A proline sits in one strand of the bacterial integration host factor beta subunit, with a leucine just before it and a pair of phenylalanines just after. This DNA-bending protein is our target, and its prospective partner is a helical minibinder of 75 residues.

Target sequence: MTKSELIDAVAKRTKITKSRAELVVNCIFETMTTSLERGEGIEIRGFGSFTVRDYKPYNGRNPRTGKPVPVPEKRLPFFKVGKELKELVNQGTGPISEDDDDDDDDDVTSEDDDSEG

Starting binder: SSAEKLKKTYKKLVKLLSKPNFDEETRKELDELVDEFEKEMNKVLVEAYKEFKEEGFSSKQAAAKAMLEALLNIL

A model of the two together, with the target as the first chain:
């Protein structure tokens, strides 16, 4: 998908002008690129966060010859569902929930589920 | 494909979240869908990242483009 095709799709789906869609797309691209270049994640409030894991380059070995082989750096994007979305689902209330200001809970452990598929 | 599965999971999630009230059965289904959505999003991210790397983008650029691609799959 080209940048132009993306701009057209955004304008059509959000019902804004192409000029405004272009501004939004450029801002998103710049923000994502800048954040990732700094090693930062991207958080979308009420939805989730994107982060990047960085593996530094190192010298491995060719298993066939035993000679050193450079292994280039590797980065992998990762997505995690946000706490706000999890709370909405778990409280069993409607799509509009007012329990966003629960600050007495220091629950940083993500899951209590050990099920095997 | 991972992209099609992601779209389907997201549509189900939005549909159930749009209900005015959740009974306990719906809440349990939503919890499973959130876990599935997270899993499918990560599959799409890794697949898109790999494709952008093959197109010659740097690791940082490929990661950023993969994140945008994943978001666009749920539009």
């Amino acid at each position: 998908m080209t940048k132009s095709e993306l701009i057209d799709a955004v304008a059509k789906r959000t019902k804004i002008t192409k000029s405004r869609a272009e501004l939004v797309v450029n801002c998103i691209f710049e923000t994502m690129t800048t954040s990732l270049e700094r090693g930062e994640g991207i958080e979308i409030r009420g939805f989730g966060s994107f982060t990047v894991r960085d593996y530094k380059p190192y010298n491995g070995r060719n298993p066939r010859t035993g000679k050193p082989v450079p292994v280039p750096e590797k980065r992998l994007p990762f997505f995690k569902v946000g706490k706000e979305l999890k709370e909405l689902v778990n409280q069993g209330t409607g799509p509009i929930s007012e329990d966003d200001d629960d600050d007495d809970d220091d629950d940083v452990t993500s899951e209590d589920d050990d099920s095997e598929g | 494909s991972s992209a099609e599965k992601l779209k389907k999971t997201y549509k189900k999630l939005v549909k159930l979240l749009s209900k005015p009230n959740f009974d306990e059965e719906t809440r349990k289904e939503l919890d499973e869908l959130v876990d599935e959505f997270e899993k499918e999003m990560n599959k799409v991210l890794v697949e898109a990242y790999k494709e952008f790397k093959e197109e010659g983008f740097s690791s940082k650029q490929a990661a950023a483009k993969a994140m945008l691609e994943a978001l666009l799959n749920i539009l």

Every structure and binding outcome here is a computed prediction, with no assay behind it. Mutations are always in the binder, and each mutant is built on and compared with the running best. At first that is the starting design, which the model cannot place on the target with confidence.

With F22L/E38Q/N42Y/L45R, is binding tightened or loosened? F22 lies in a binder loop and the others in helix 2, all without known partners.

Result: Loosened, by the look of the prediction. The mutant has no reliable placement either, so contacts cannot explain the drop.

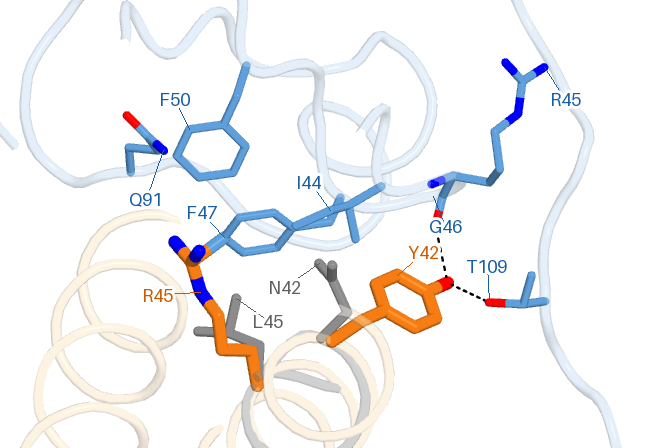
L45R and N42Y near target F47 and F50, with the old binder overlaid on the new pose, old side chains in gray, new ones in orange and target residues in blue. Throughout, dashed lines are the polar contacts of just the one model drawn; the description keeps to bonds found in a majority of the models.

Can I order K19M/F22Y/V46K/I74L without worrying about losing binding? These change the loop, helix 2 and helix 3, where no contacts are yet established.

Result: Yes, predicted binding holds about steady. Y22 rests on target G92 and T93, and L74 on target F47, while M19 and K46 find no lasting partner. The starting design stays.

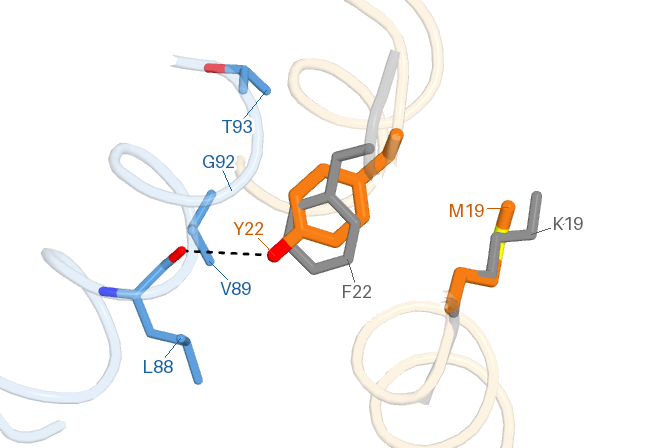
F22Y and K19M with target L88, V89, G92 and T93, the old binder overlaid on the new pose.

How does K65E/L68F/L72M/L75N affect affinity? All four lie in or just past helix 3 of the still unplaced binder.

Result: There is no discernible effect on predicted affinity. The pose remains uncertain, and nothing is kept.

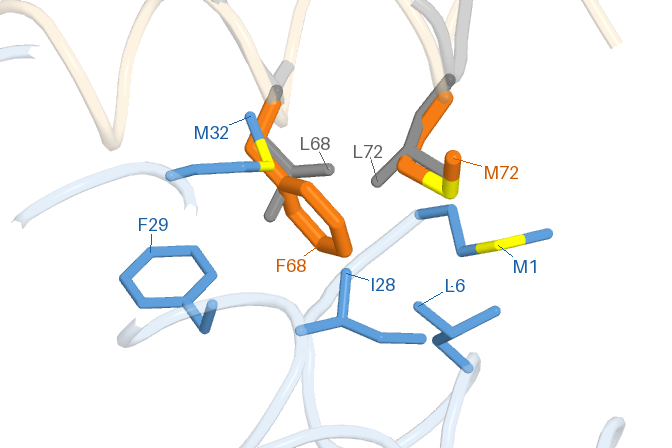
L68F and L72M with target L6, I28, F29 and M32.

Suppose someone swaps in F22Y/E24K/M67I, one each in the loop, helix 2 and helix 3, again with no dependable contacts to go on. Is that an upgrade?

Result: Yes, a large predicted upgrade, and the new running best. The binder now has a defined pose, with I67 nestled against target L36, F50 and P77. Y22 only grazes the target and K24 makes no stable contact. A branched hydrophobic side chain suiting that greasy patch is the likeliest explanation, though the three mutations arrive together.

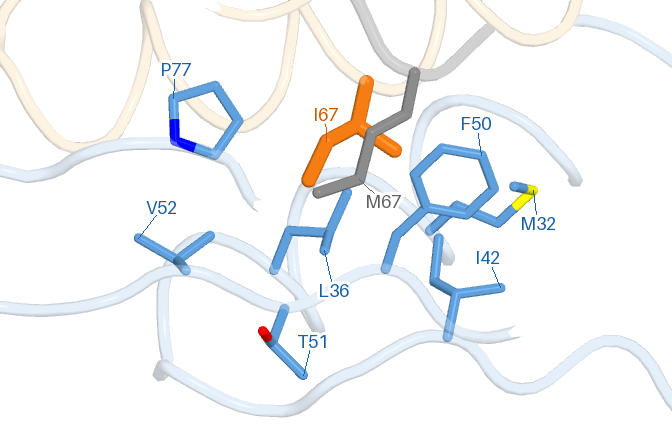
M67I among target L36, F50 and P77.

Would the binder bind better or worse after R27Y/L45Y? In helix 2, R27 hydrogen bonds to target N90, and L45 lies against target F50, P77, F78 and F79.

Result: Far worse, the model says. Y27 trades the hydrogen bond for contact with target L88 and G92, while Y45 loses target F79 and bonds to the backbone of target T51. The pose shifts, pulling binder N42, Y49 and A63 from partners. Tyrosine may be too large for the space at 45.

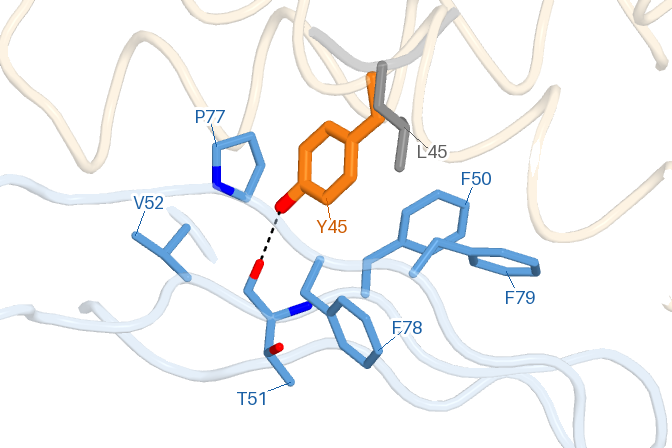
L45Y with target F50, T51, P77, F78 and F79.

Does L17F/N42W/I67S favor or disfavor binding? L17, in helix 1, touches target L88. N42 lies on target F78 and F79 and hydrogen bonds to the latter's backbone, while I67 occupies its hydrophobic patch.

Result: It strongly disfavors predicted binding, and the binder loses its defined pose. Small, polar serine probably leaves the patch unfilled, but either new aromatic could share the blame.

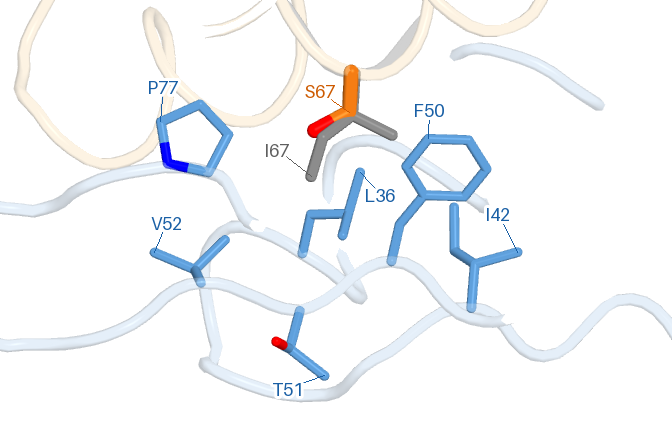
I67S near target L36, F50 and P77, with the mutant overlaid on the earlier pose.

With V34L/A64P/I67Y/L72T, does the grip tighten or loosen? V34 touches target V81, while A64 and I67 both meet target L36. L72 lies against target T2, K3 and F29, with a backbone hydrogen bond to target M1.

Result: It loosens sharply in the prediction, and no trustworthy pose survives. Proline likely disrupts helix 3, and tyrosine may overfill the space at 67.

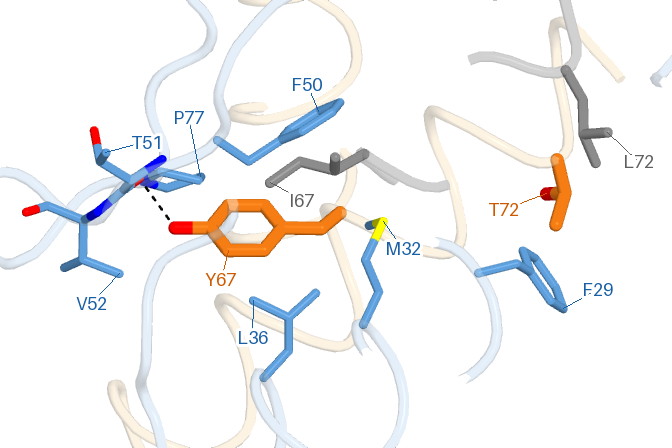
I67Y and L72T with target F29, L36, F50 and P77.

Is it safe to order S59D/K60Y? Both helix 3 residues touch target R75, with K60 putting one positive charge beside another.

Result: Yes, predicted binding improves, making this the running best. D59 forms a salt bridge with target R75. Y60 hydrogen bonds to that arginine and spreads over target L36, E37 and V52, while binder Q61 and A64 pick up target F29. Turning repulsion into attraction plausibly accounts for much of the gain.

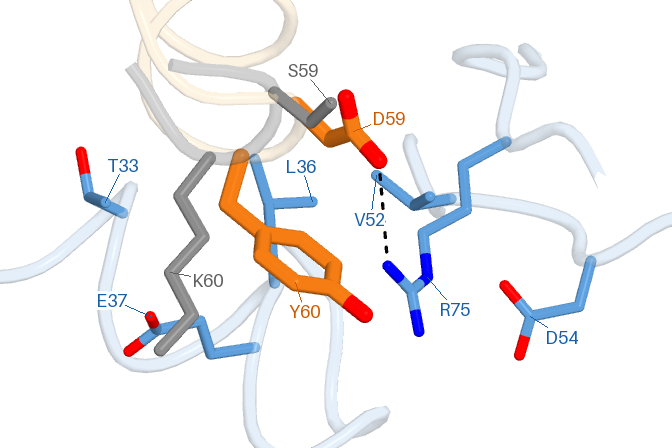
K60Y and S59D with target L36, E37, V52 and R75, the old binder overlaid on the new pose.

What does Y22V/D31L do to affinity? Y22 just brushes target L88, and D31 in helix 2 forms a salt bridge with target K86.

Result: Nothing discernible in the prediction, so the running best stands. V22 stays peripheral, and L31 settles on target V89. Both D31 and binder D35 give up salt bridges to target K86, perhaps repaid by the hydrophobic contact.

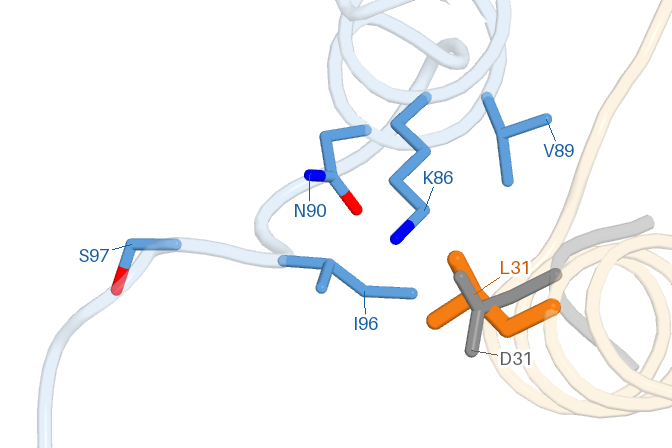
D31L with target K86, V89 and N90.

Would swapping in V34I/L45I/Y60L be an upgrade? V34 touches target V81, L85 and K86, and L45 touches target F50, P77 and F79. Y60 supplies its hydrogen bond to target R75.

Result: No, a large predicted downgrade. I34 adds target V89, but I45 loses target F79. L60 no longer reaches target R75, and binder D59's salt bridge goes too. Releasing that arginine is a likely cost, along with a poorer fit at 45.

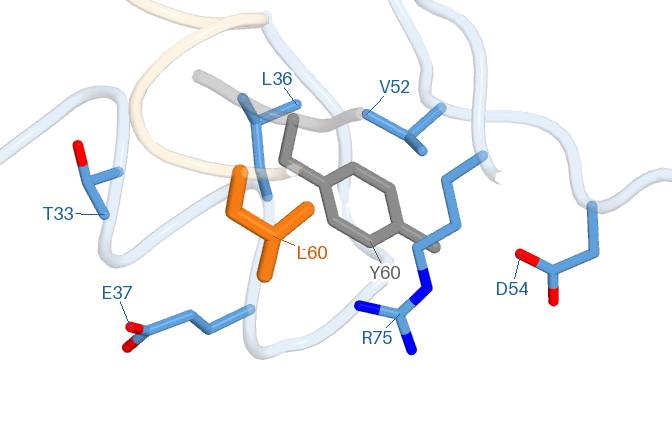
Y60L with target L36, E37, V52 and R75.

Is binding better or worse after Y22D/F37L/E38D/D59F? Y22 is marginal, F37 meets target F47 and F79, and D59 pairs with target R75. E38 lies along target K80 and V81, hydrogen bonding to the V81 backbone.

Result: Worse, according to the model. D22 remains marginal and L37 keeps only target F47. The shorter D38 loses its hydrogen bond, and F59 lies on target V52, R75 and L76 without a salt bridge. The lost polar links are reasonable suspects.

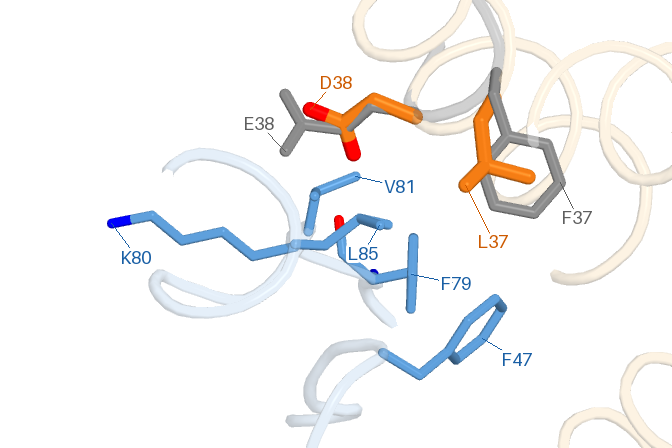
E38D and F37L with target F47, F79, K80 and V81.

Is R27K/N42R favorable or unfavorable for binding? R27 and N42 hydrogen bond to the target backbone, at Q91 and F79 respectively.

Result: Neither, as predicted, and it is not kept. K27 merely skims target L88 and V89, suggesting that the bond from 27 is dispensable. R42 preserves the link to target F79, which may be why so different a side chain is tolerated.

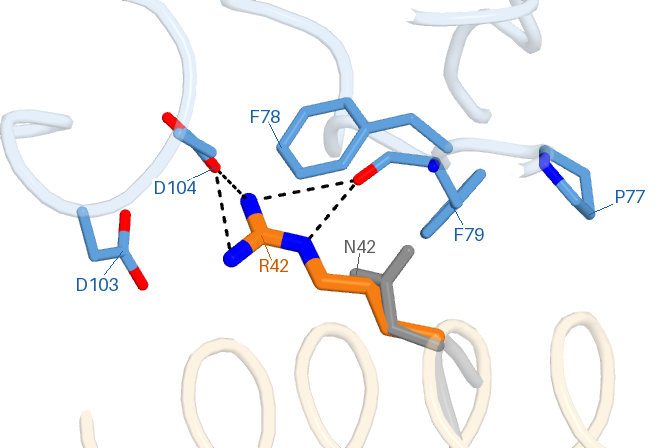
N42R with target P77, F78 and F79.

Does R27L/K39M/E69L/L71F tighten or loosen binding? R27 bonds to target Q91, K39 has no regular partner, and E69 grazes target M1. L71, in helix 3, sits against target I44, F47 and F50.

Result: It loosens predicted binding. L27 touches target G92, M39 and L69 add nothing, and F71 loses target F50. The ring may fit less well than leucine, though the contacts single out no clear cause.

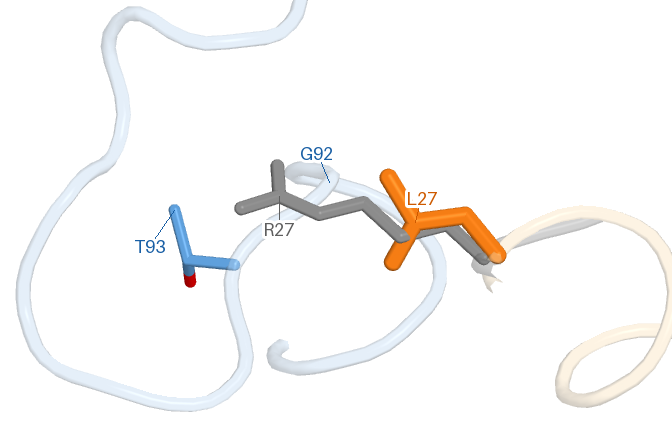
R27L near target G92 and T93, the old binder overlaid on the new pose.

Can I order L45F/E69S without losing binding? L45 sits on target F50, P77 and F79, and E69 is at the fringe by target M1.

Result: No, predicted binding drops. S69 leaves the target, and F45 exchanges target F79 for F78. Binder D35, N42 and Y49 also lose contacts, as though the ring nudges helix 2. Every replacement for L45 so far belongs to a losing mutant, though none comes alone.

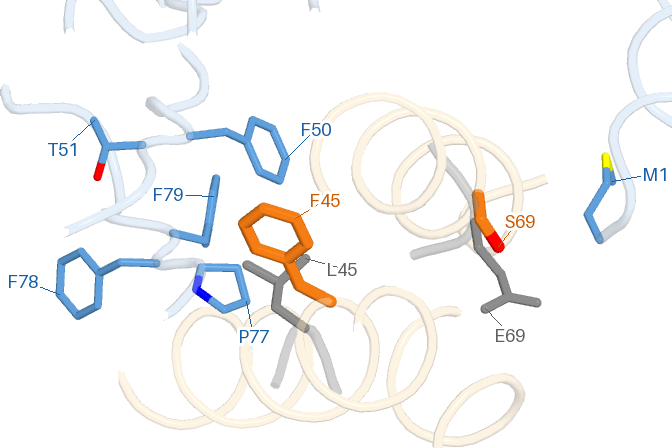
L45F and E69S with target M1, F50, P77, F78 and F79.

What effect does V46I/Q61N have on affinity? V46 lightly touches target L76 and P77, and Q61 rests on target F29.

Result: Predicted affinity decreases. I46 still skims target P77 and N61 still meets target F29, so the contacts offer little explanation.

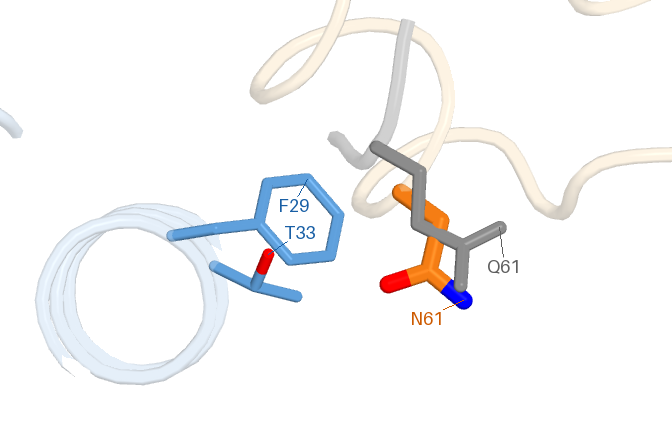
Q61N with target F29 and T33.

Suppose we swap in D31F/F37L/K50E/K65L. Is that an upgrade? D31 pairs with target K86, F37 meets target F47 and F79, K50 has no consistent partner, and K65 lies on target F29.

Result: Yes, a predicted upgrade that becomes the running best. F31 covers target V89 and N90, and L65 touches target K3 as well as F29. L37 keeps only target F47, and E50 stays unengaged. Binder E51 and F52 now catch the target's N terminus. The added packing seems to outweigh the lost salt bridges to target K86. F37L also appeared in a losing mutant, a reminder that a group's outcome says little about any one member.

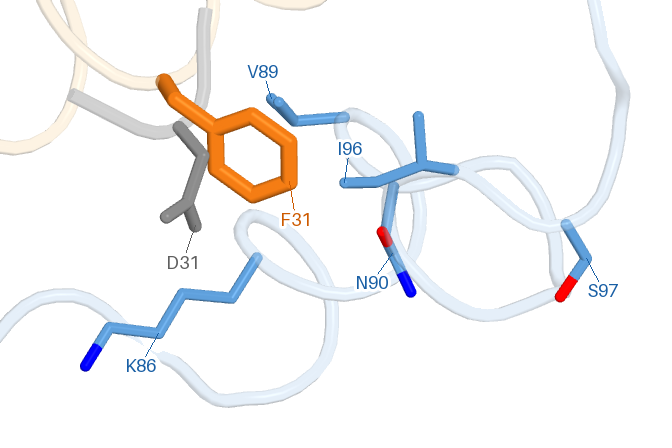
D31F with target K86, V89 and N90.

Would binding be better or worse after A63S/L75N? A63, in helix 3, makes glancing contact with target L36, V52 and P77. L75, the binder's terminal residue, has a backbone hydrogen bond to target R13.

Result: Better, in the prediction, and both are carried forward. S63 sits more firmly on target P77, and N75 keeps the backbone bond. The slightly larger serine may fill a gap, or the chain end may prefer a polar side chain.

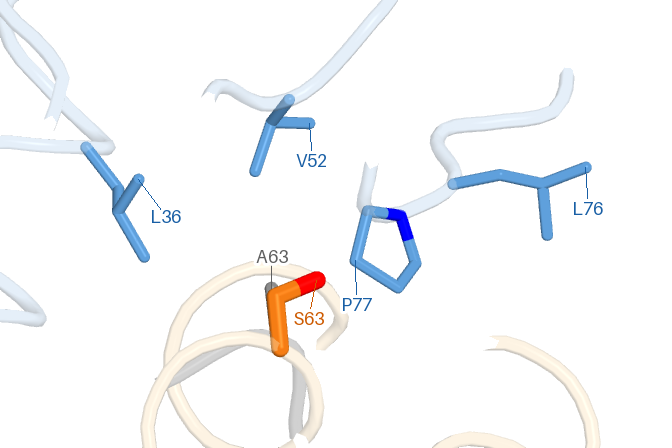
A63S with target L36, V52, L76 and P77.

Does F57M/Y60F favor binding or disfavor it? F57, in the loop before helix 3, lies on target K3 and F29. Y60 touches target L36, E37 and V52 and bonds to target R75.

Result: It disfavors predicted binding and is dropped. M57 loses target F29 and hardly reaches K3. F60 keeps its neighbors but lacks the hydroxyl for the hydrogen bond. Either loss could matter, and the second echoes Y60L.

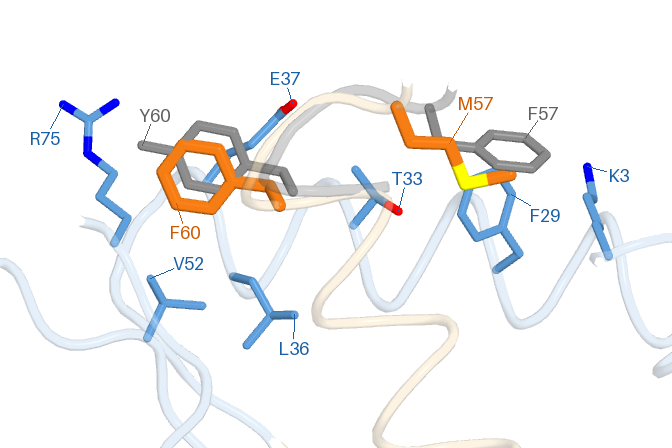
Y60F and F57M with target K3, F29, L36 and R75.

With F52Y/L65M/L71P, is binding tightened or loosened? F52, in helix 2, covers target M1, T2 and K3. L65 meets target K3 and F29, and L71 meets target I44 and F50.

Result: Greatly loosened, by the look of the model. Y52 gains a bond to the target M1 backbone but loses K3, and M65 keeps the same partners. P71 falls out of contact, and binder L72 loses target V10. Proline probably distorts the end of helix 3.

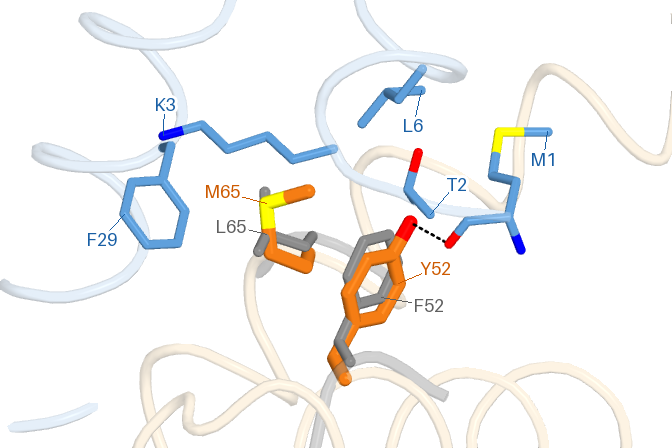
F52Y and L65M with target M1, T2, K3 and F29.

The overall best is therefore the design that adds A63S/L75N to F22Y/E24K/M67I, S59D/K60Y and D31F/F37L/K50E/K65L. Its modelled interface is confident, and its predicted binding is far better than the start's.

Final binder: SSAEKLKKTYKKLVKLLSKPNYDKETRKELFELVDELEKEMNKVLVEAYEEFKEEGFSDYQASALAILEALLNIN

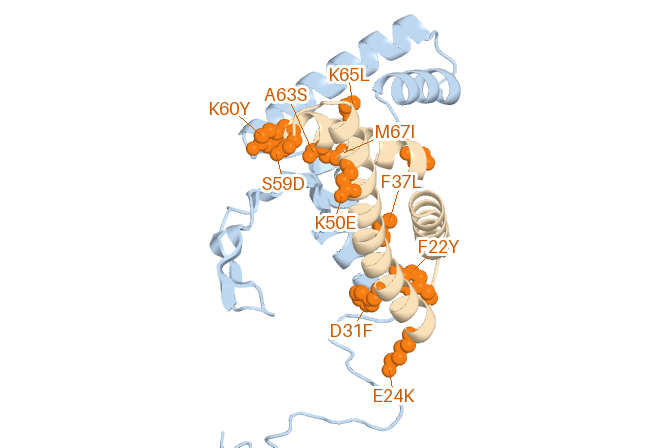
The whole final complex, with the target pale blue, the binder pale orange and side chains that differ from the start as orange spheres.

So what does this target want? The predictions favor a broad hydrophobic face built from binder helices 2 and 3. At its center are isoleucine at 67, against target M32, L36 and F50, and leucine at 45, against target F50 and P77 through F79. Binder M41 and L71 extend that core, while A64, L65, L68 and the ring of F57 gather around target F29. On the flanks, binder F31 and V34 cover target V89, and binder F52 covers the target's N terminus.

They also favor a few well-placed polar groups. Target R75 is best served by aspartate at 59 and tyrosine at 60. Binder E38 and N42 reach the target backbone at V81 and F79, with arginine apparently acceptable at 42. A small serine suits 63, while 22 and the salt bridges to target K86 look negotiable.

Since the mutations all come in groups, the warnings are inferences too. The predictions argue against proline in helix 3, serine or tyrosine at 67, replacing the leucine at 45, shortening the side chain at 38, and putting a positive charge beside target R75 or removing its polar partners.